# Design review: a nanobody against a CHRD domain-containing protein

The target is a CHRD domain-containing protein from Bacteroidota.

Target sequence: MLCSILIISFLYFIPGWYDILVYNRIKHYSVMSNTCRTTGIGMILIFGLAFFSGACKKDKKDPNPSINYKEYRLFNISGGSSVDAGSFRIDELQDGNTKITILISEPFRQDGTGFQASVNKKDSEGNELVLSNLGLVNGGSGSLVVNPVLSSGTNLPVKYNELVGPYGYYVKILNGANVQARGDIE

Starting nanobody, numbered sequentially rather than by an antibody scheme: QVQLQESGGGLVQAGGSLRLSCAASGSTSGISSTGWYRQAPGKQRELLASINSDGRAYYADSVKDRFTISRDNAKNTVYLQINSLKPEDTAVYYCNSLVRVSRLLSNSYWGQGTQVTVSS

Modelled complex:
Amino acid sequence: MLCSILIISFLYFIPGWYDILVYNRIKHYSVMSNTCRTTGIGMILIFGLAFFSGACKKDKKDPNPSINYKEYRLFNISGGSSVDAGSFRIDELQDGNTKITILISEPFRQDGTGFQASVNKKDSEGNELVLSNLGLVNGGSGSLVVNPVLSSGTNLPVKYNELVGPYGYYVKILNGANVQARGDIE
Amino acid sequence: QVQLQESGGGLVQAGGSLRLSCAASGSTSGISSTGWYRQAPGKQRELLASINSDGRAYYADSVKDRFTISRDNAKNTVYLQINSLKPEDTAVYYCNSLVRVSRLLSNSYWGQGTQVTVSS
Repeated sequence: MLCSILIISFLYFIPGWYDILVYNRIKHYSVMSNTCRTTGIGMILIFGLAFFSGACKKDKKDPNPSINYKEYRLFNISGGSSVDAGSFRIDELQDGNTKITILISEPFRQDGTGFQASVNKKDSEGNELVLSNLGLVNGGSGSLVVNPVLSSGTNLPVKYNELVGPYGYYVKILNGANVQARGDIE
Repeated sequence: QVQLQESGGGLVQAGGSLRLSCAASGSTSGISSTGWYRQAPGKQRELLASINSDGRAYYADSVKDRFTISRDNAKNTVYLQINSLKPEDTAVYYCNSLVRVSRLLSNSYWGQGTQVTVSS
């Protein structure tokens, strides 16, 4: 699926060539993907004028869409009390793998930096074990998307049903040595 | 049970290169993944690259064209080659190794870090 955008109304002029958006074959171009919110664009040249038609990356025909999800809150406790610091969402993908989307609230963002995020669990002795090093939350936008979530020890996908439940996992987001945000997964 | 020692840091001029080493000792046969991180003054610790026990490597987008991670299994050492260094690469560089305890979970072990300073 492609998103159409553009400002310029023109006709094609690339005759006979077709394996592109240019032919508008109905069965191939009827939809745009879920990732196309980020703006896919395409360009069609007709009569010396240019059209941009939106080319949605990973259009609505995503072969591995989200089929279920849960949302969780993030908290900052470094100020002596628990303050709402944002949220994260865990999606169950159609193949059973996991997508995590993190969004830190504005008071805890910081332009020009990244906050290391991870999924962890404590063992019975209180040692912190690592399930997944998720990467850097953008300090400016406060966001991180990880798709799919991989176990850091094996670099293999983590299944949704292995993560979401009363298993004691949590998301932790670090600002240096300090916990910028943390939220339990239940 | 796993101890990590970083080395190879130092002062280097912009455009230069360094090779960092992460030597592992102790119960090293269980290491499933080793990664390199850095933390610049006033900034967060960030993952740069990792290599798992089967040799597959991952790189952060910010460094994938300049950094190369590799491993010498005979020496239990993971290297980070850092090229085309810029002043913004100035940081303490840390290695981290994971030892699996289950399918999903690992123990995490850190080195003490090695300073890299890039002068302009």

All structures and outcomes here are computed predictions, not measurements.

## 1. L98V, L104A, S106G

Shrinking CDR3 side chains with L98V, L104A and S106G makes the modelled interaction much weaker. In the starting design, Leu98 rests on target Ser152, Leu104 on target Leu131 and Glu162, and Ser106 pairs its backbone with target Val130. The mutant cannot be placed reliably, so lost packing is only a plausible cause.

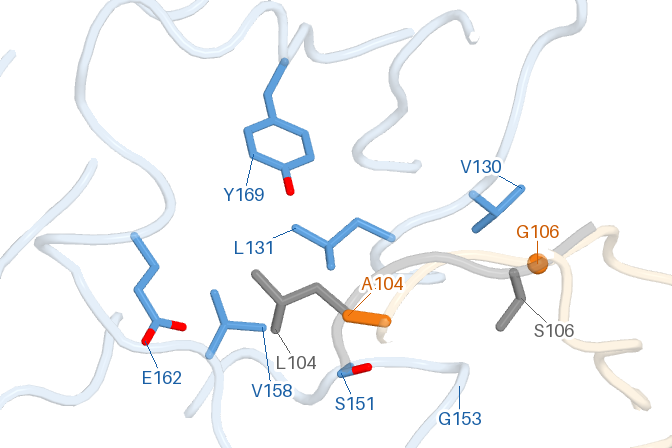
L104A and S106G near target Val130, Leu131 and Glu162, with old side chains gray, new ones orange and target residues blue. Only one of the repeated predictions is pictured each time, with dashes for its possible hydrogen bonds; the description keeps to bonds found in a majority of the models.

## 2. L98N, V101F, L105P

L98N, V101F and L105P, all in CDR3, are predicted to impair binding severely. Leu105 originally nestles among target Lys121, Leu129, Leu131 and Tyr169, while Val101 only grazes Leu129. Proline could sacrifice that packing and bend the loop, but no dependable pose confirms this.

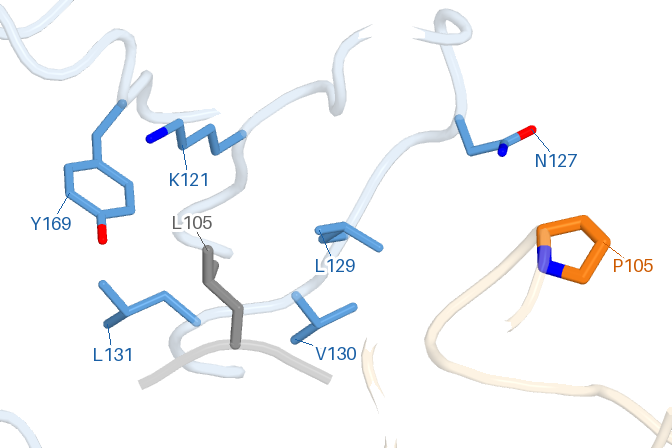
L105P, laid onto the earlier pose, near target Lys121, Leu129, Leu131 and Tyr169.

## 3. S32L, L104Y, N107E

With S32L in CDR1 and L104Y and N107E in CDR3, the modelled interaction gets far weaker. Leucine lacks the hydroxyl through which Ser32 hydrogen-bonds to the backbone of target Gly153. That may contribute, though the mutant's placement is too uncertain to read new contacts.

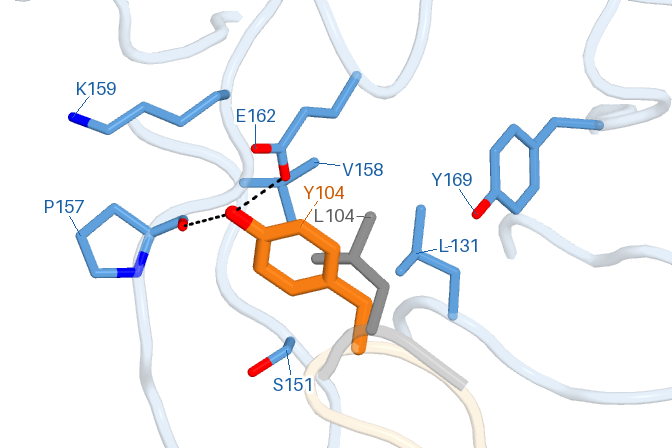
L104Y near target Leu131, Val158 and Glu162.

## 4. S106A

S106A alone, in CDR3, is predicted to improve binding greatly, and this mutant becomes the incumbent. Ala106 keeps the backbone hydrogen bond to target Val130 and now packs against target Ser152. Binder Ser32 and Asn52 gain contacts with target Asn155, while binder Leu104 trades packing on target Leu131 for a backbone bond to Ser152. A methyl group probably suits this spot better than a polar side chain.

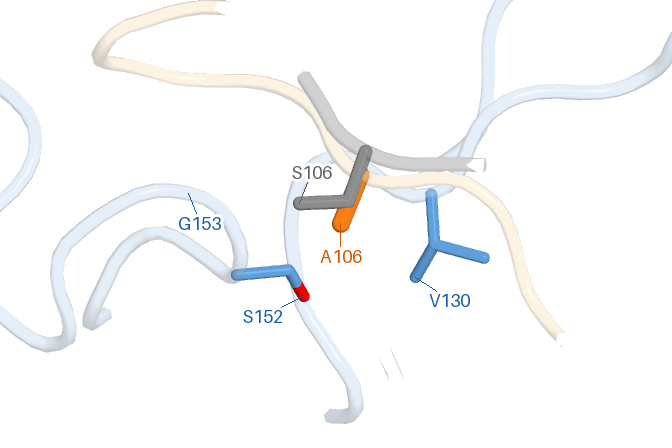
S106A beside target Val130, Ser152 and Gly153.

## 5. A57T, Y58L, N107R

A57T and Y58L in CDR2, with N107R in CDR3, strengthen the modelled interaction and are carried forward. Asn107 only brushes target Leu129, whereas the longer, positive Arg107 lies against it and forms a salt bridge with target Asp123. Leu58 finds a hydrophobic contact with target Leu136 that tyrosine lacks; position 57 stays unengaged. Framework Tyr37 and Leu47 also reach target Gln116. No single mutation can be credited.

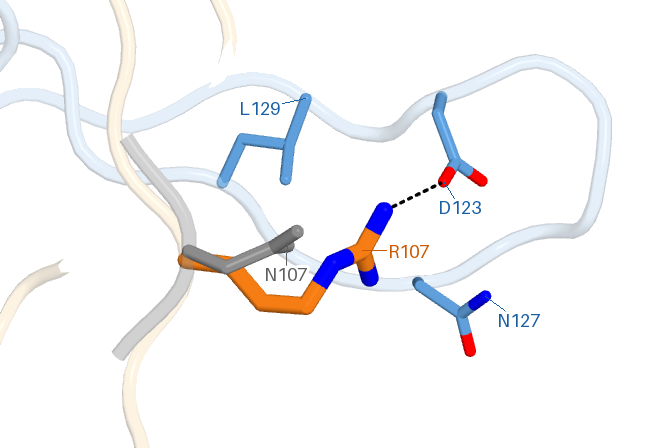
N107R near target Asp123, Asn127 and Leu129.

## 6. N52R, L98N, L105I

Predicted binding falls sharply with N52R in CDR2 and L98N and L105I in CDR3. Polar Asn98 loses leucine's packing on target Val130, and Ile105 gives up target Leu131 while reaching Lys121 and Tyr169. Arg52 retains contact with target Asn155, so the hydrophobic losses seem the likelier cause.

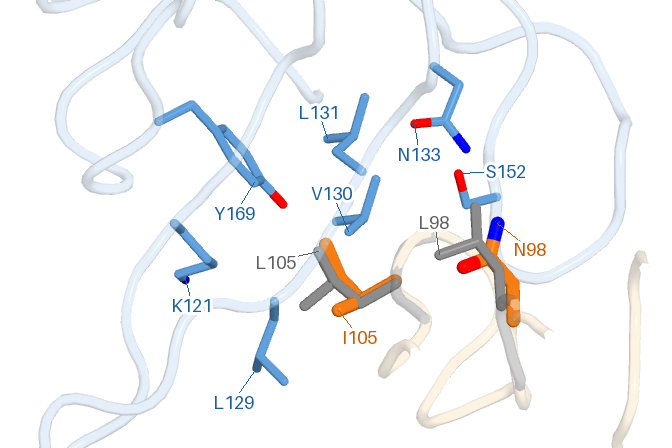
L105I and L98N near target Leu129, Val130, Leu131 and Asn133.

## 7. S32R, S53E, Y59E

Combining S32R with the CDR2 mutations S53E and Y59E leaves the modelled interaction much weaker. Arg32 touches target Thr154 but loses Ser32's hydrogen bonds to target Ser152 and Asn155. Glu53 drops a bond to Asn155, and Glu59 a marginal contact with target Leu136. Long, charged side chains may fit this target loop less well than serines.

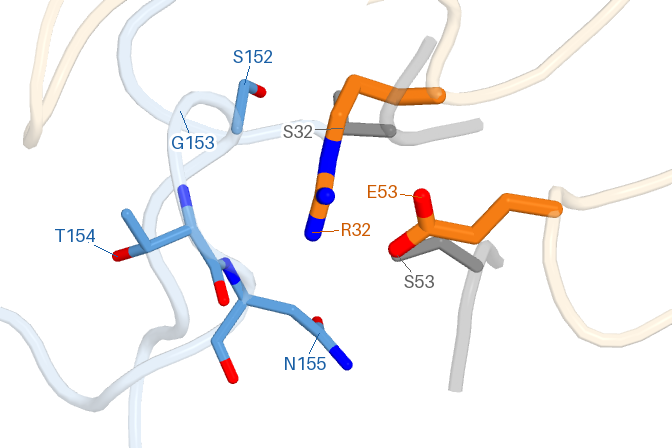
S32R and S53E beside target Ser152, Thr154 and Asn155.

## 8. D54Y, L98Y, L104P

D54Y in CDR2, with L98Y and L104P, is predicted to impair binding heavily. Pro104 keeps target Leu131 but loses leucine's reach to Val158 and Glu162. Although Tyr98 bonds to target Asn133 and Tyr54 leans on target Asn155, the pose shifts and the framework leaves target Gln116. The added contacts apparently cannot compensate.

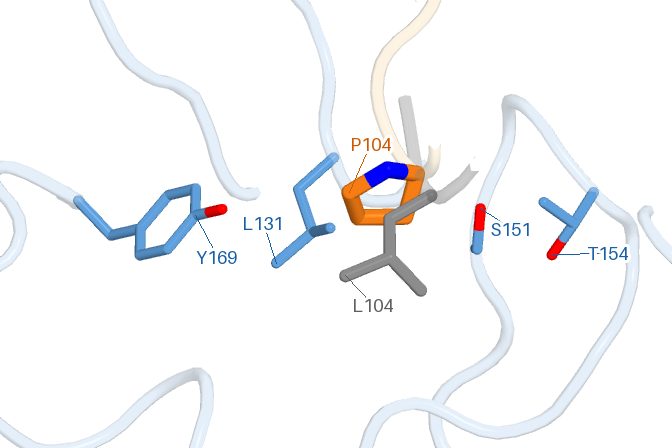
L104P, with the old binder laid onto the new pose, near target Leu131 and Ser151.

## 9. D54H, L104F, R107S

The modelled interaction gets weaker with D54H, L104F and R107S. Phe104 keeps leucine's partners and adds target Ser151 and Ser152, while His54 packs against target Asn155. Short, neutral Ser107 loses the salt bridge to target Asp123 and most contact with Leu129, which is the likeliest cost.

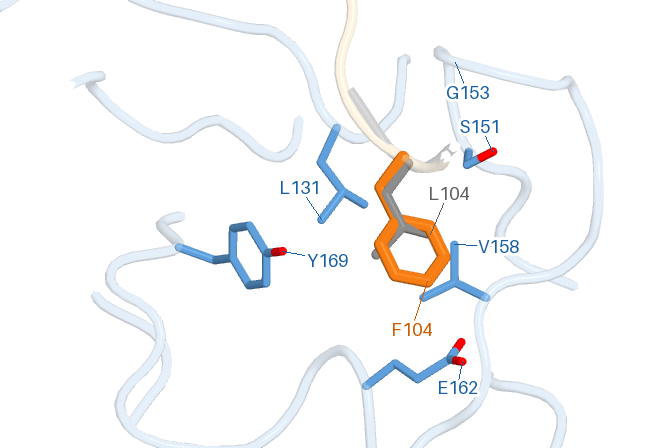
L104F near target Leu131, Ser151, Val158 and Glu162.

## 10. A106S

Restoring serine with A106S is predicted to impair binding. Ser106 preserves the backbone pairing with target Val130 and adds hydrogen bonds to target Ser152, but binder Leu104 loses its bond to target Gly153, and binder Leu47 leaves target Gln116. The new bonds may not repay the cost of stripping water from the hydroxyl, in keeping with mutant 4.

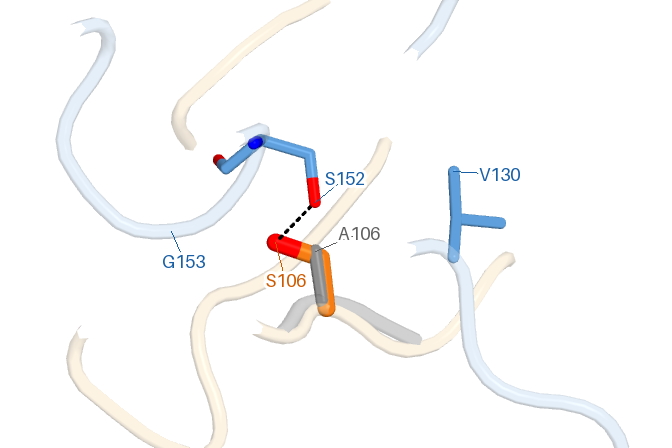
A106S beside target Val130, Ser152 and Gly153.

## 11. Y59I, A106F, R107L

Y59I, A106F and R107L weaken the modelled interaction greatly. Phe106 still bonds to target Val130 but packs on Gly153 instead of Ser152, and the binder shifts, perhaps to accommodate the ring. Leu107 keeps target Leu129 but cannot form the Asp123 salt bridge. Ile59 makes no lasting contact.

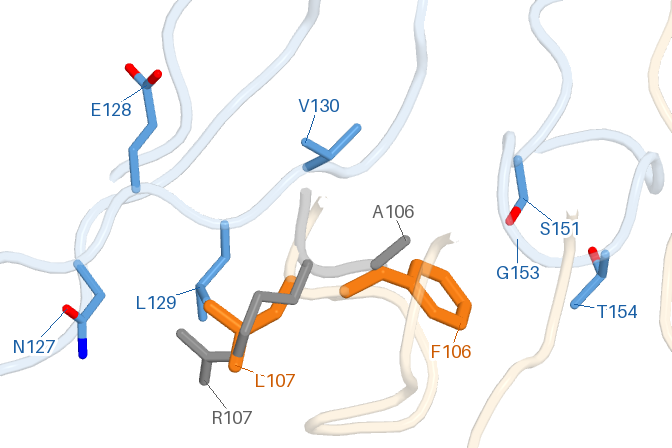
A106F and R107L near target Leu129, Val130 and Gly153.

## 12. S32W, L58N, R100Q

A large drop in predicted binding follows S32W, L58N and the CDR3 mutation R100Q. Bulky Trp32 replaces serine's hydrogen bonds with packing on target Gly153 and Thr154. Asn58 loses target Leu136, and Gln100 loses target Gly153. Any of these changes could contribute.

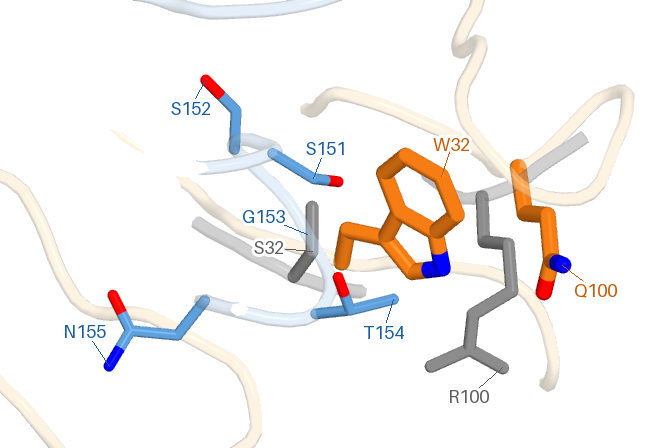
S32W and R100Q beside target Ser152, Gly153, Thr154 and Asn155.

## 13. R100L, V101K, L105D

R100L, V101K and L105D make the modelled interaction far weaker. Charged Asp105 abandons target Leu129 and Leu131, plausibly because it suits that hydrophobic surface poorly. Leu100 exchanges arginine's bond to target Gly153 for packing on Thr154, Lys101 finds no partner, and the pose moves.

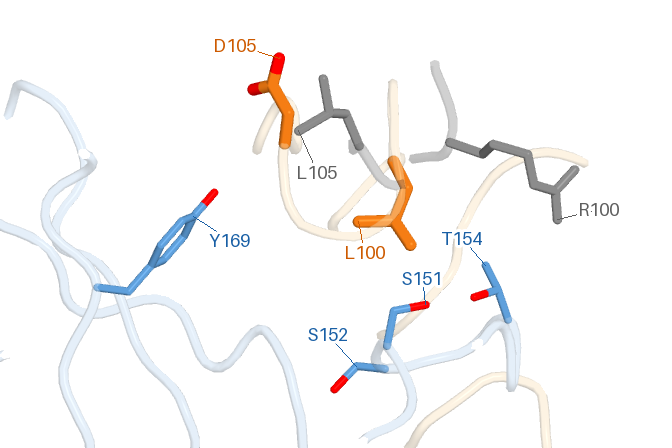
L105D and R100L, with the old binder laid onto the new pose, near target Thr154 and Tyr169.

## 14. S102Y, R103N, L105V

The CDR3 mutations S102Y, R103N and L105V are predicted to impair binding severely. Asn103 loses arginine's salt bridge to target Glu162 and its backbone hydrogen bonds to target Ser151 and Thr154. Val105 retains target Leu129 and Leu131, and Tyr102 gains Leu129, so position 103 is the leading suspect.

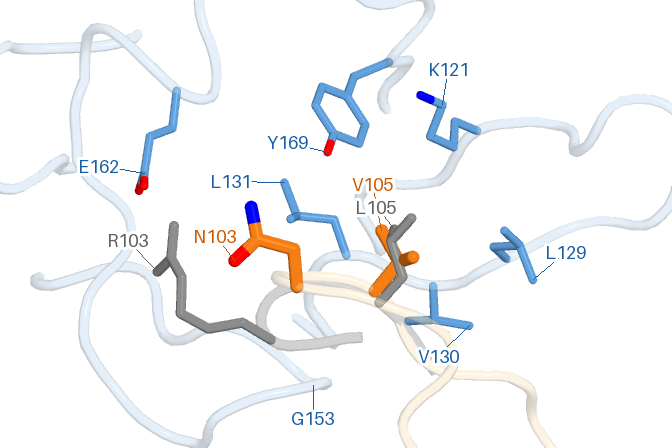
L105V and R103N near target Leu129, Leu131 and Glu162.

## 15. S32T, N52T, R100A

With S32T, N52T and R100A, the modelled interaction gets stronger, giving a new incumbent. Thr32 keeps serine's hydrogen bonds and adds packing on target Ser152, plausibly through its extra methyl group. Thr52 maintains contact with target Asn155. Ala100 still touches target Gly153 without arginine's hydrogen bond, which appears dispensable in this combination.

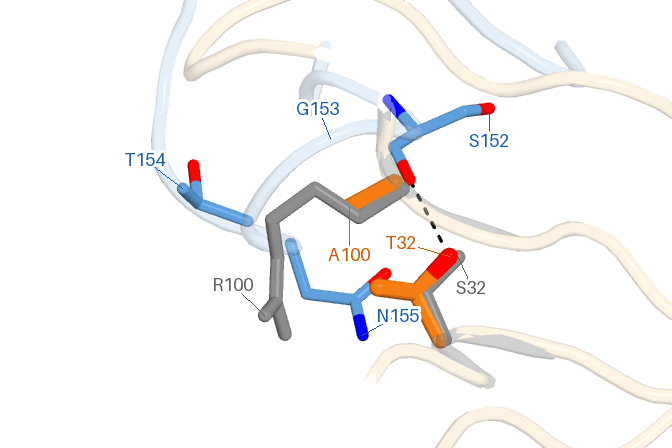
S32T and R100A beside target Ser152, Gly153 and Asn155.

## 16. L58R, L105D, R107Y

L58R, L105D and R107Y are predicted to impair binding. Arg58 loses leucine's packing on target Gly135 and Leu136, and Tyr107 reduces the salt bridge with target Asp123 to a hydrogen bond. Asp105 loses target Leu131 but forms a salt bridge with Lys121 and a hydrogen bond with Tyr169, compensation that mutant 13 lacks and that may limit the damage.

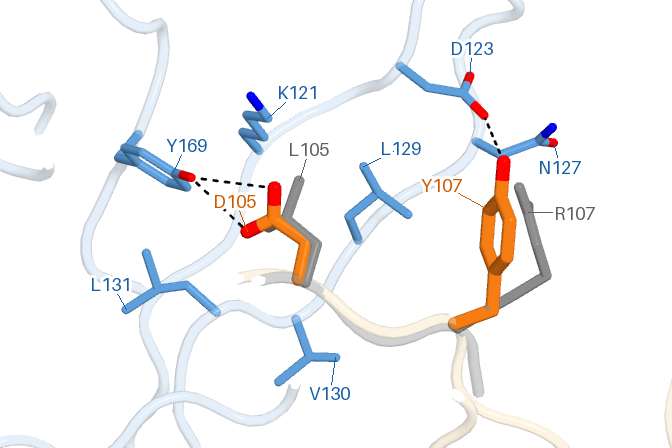
L105D and R107Y near target Lys121, Asp123, Leu129 and Tyr169.

## What the target wants from a binder

Mutant 15 is the best design, carrying S32T, N52T, A57T, Y58L, R100A, S106A and N107R. Its interface is confidently modelled, and its predicted binding is far stronger than the starting design's.

Final sequence: QVQLQESGGGLVQAGGSLRLSCAASGSTSGITSTGWYRQAPGKQRELLASITSDGRTLYADSVKDRFTISRDNAKNTVYLQINSLKPEDTAVYYCNSLVAVSRLLARSYWGQGTQVTVSS

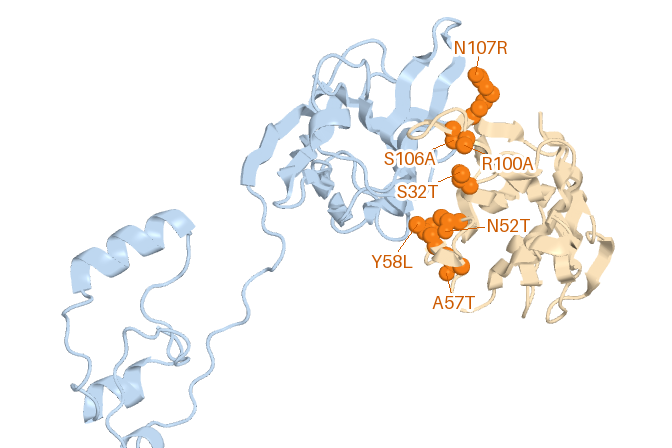
The final complex, with the target pale blue, the binder pale orange and side chains that differ from the start as orange spheres.

The predictions favor a CDR3 that pairs its backbone with target Val130 and the target's Ser151–Asn155 loop. Alanine at binder position 106 is the best-supported choice, being the only one isolated by single mutations. Grouped mutations suggest keeping leucines at 98, 104 and 105 against target Leu129–Leu131, with Arg103 and Arg107 reaching target Glu162 and Asp123, respectively. Position 100 can be small.

Outside CDR3, they favor small hydroxyl-bearing residues at binder positions 32 and 53 against the target loop, leucine at 58 against target Leu136, and a pose that holds framework Tyr37 and Leu47 on target Gln116. They argue against bulk at 32 or 106, proline at 104 or 105, polar replacements for the contacting leucines, and giving up either salt bridge, even when a mutant gains contacts elsewhere.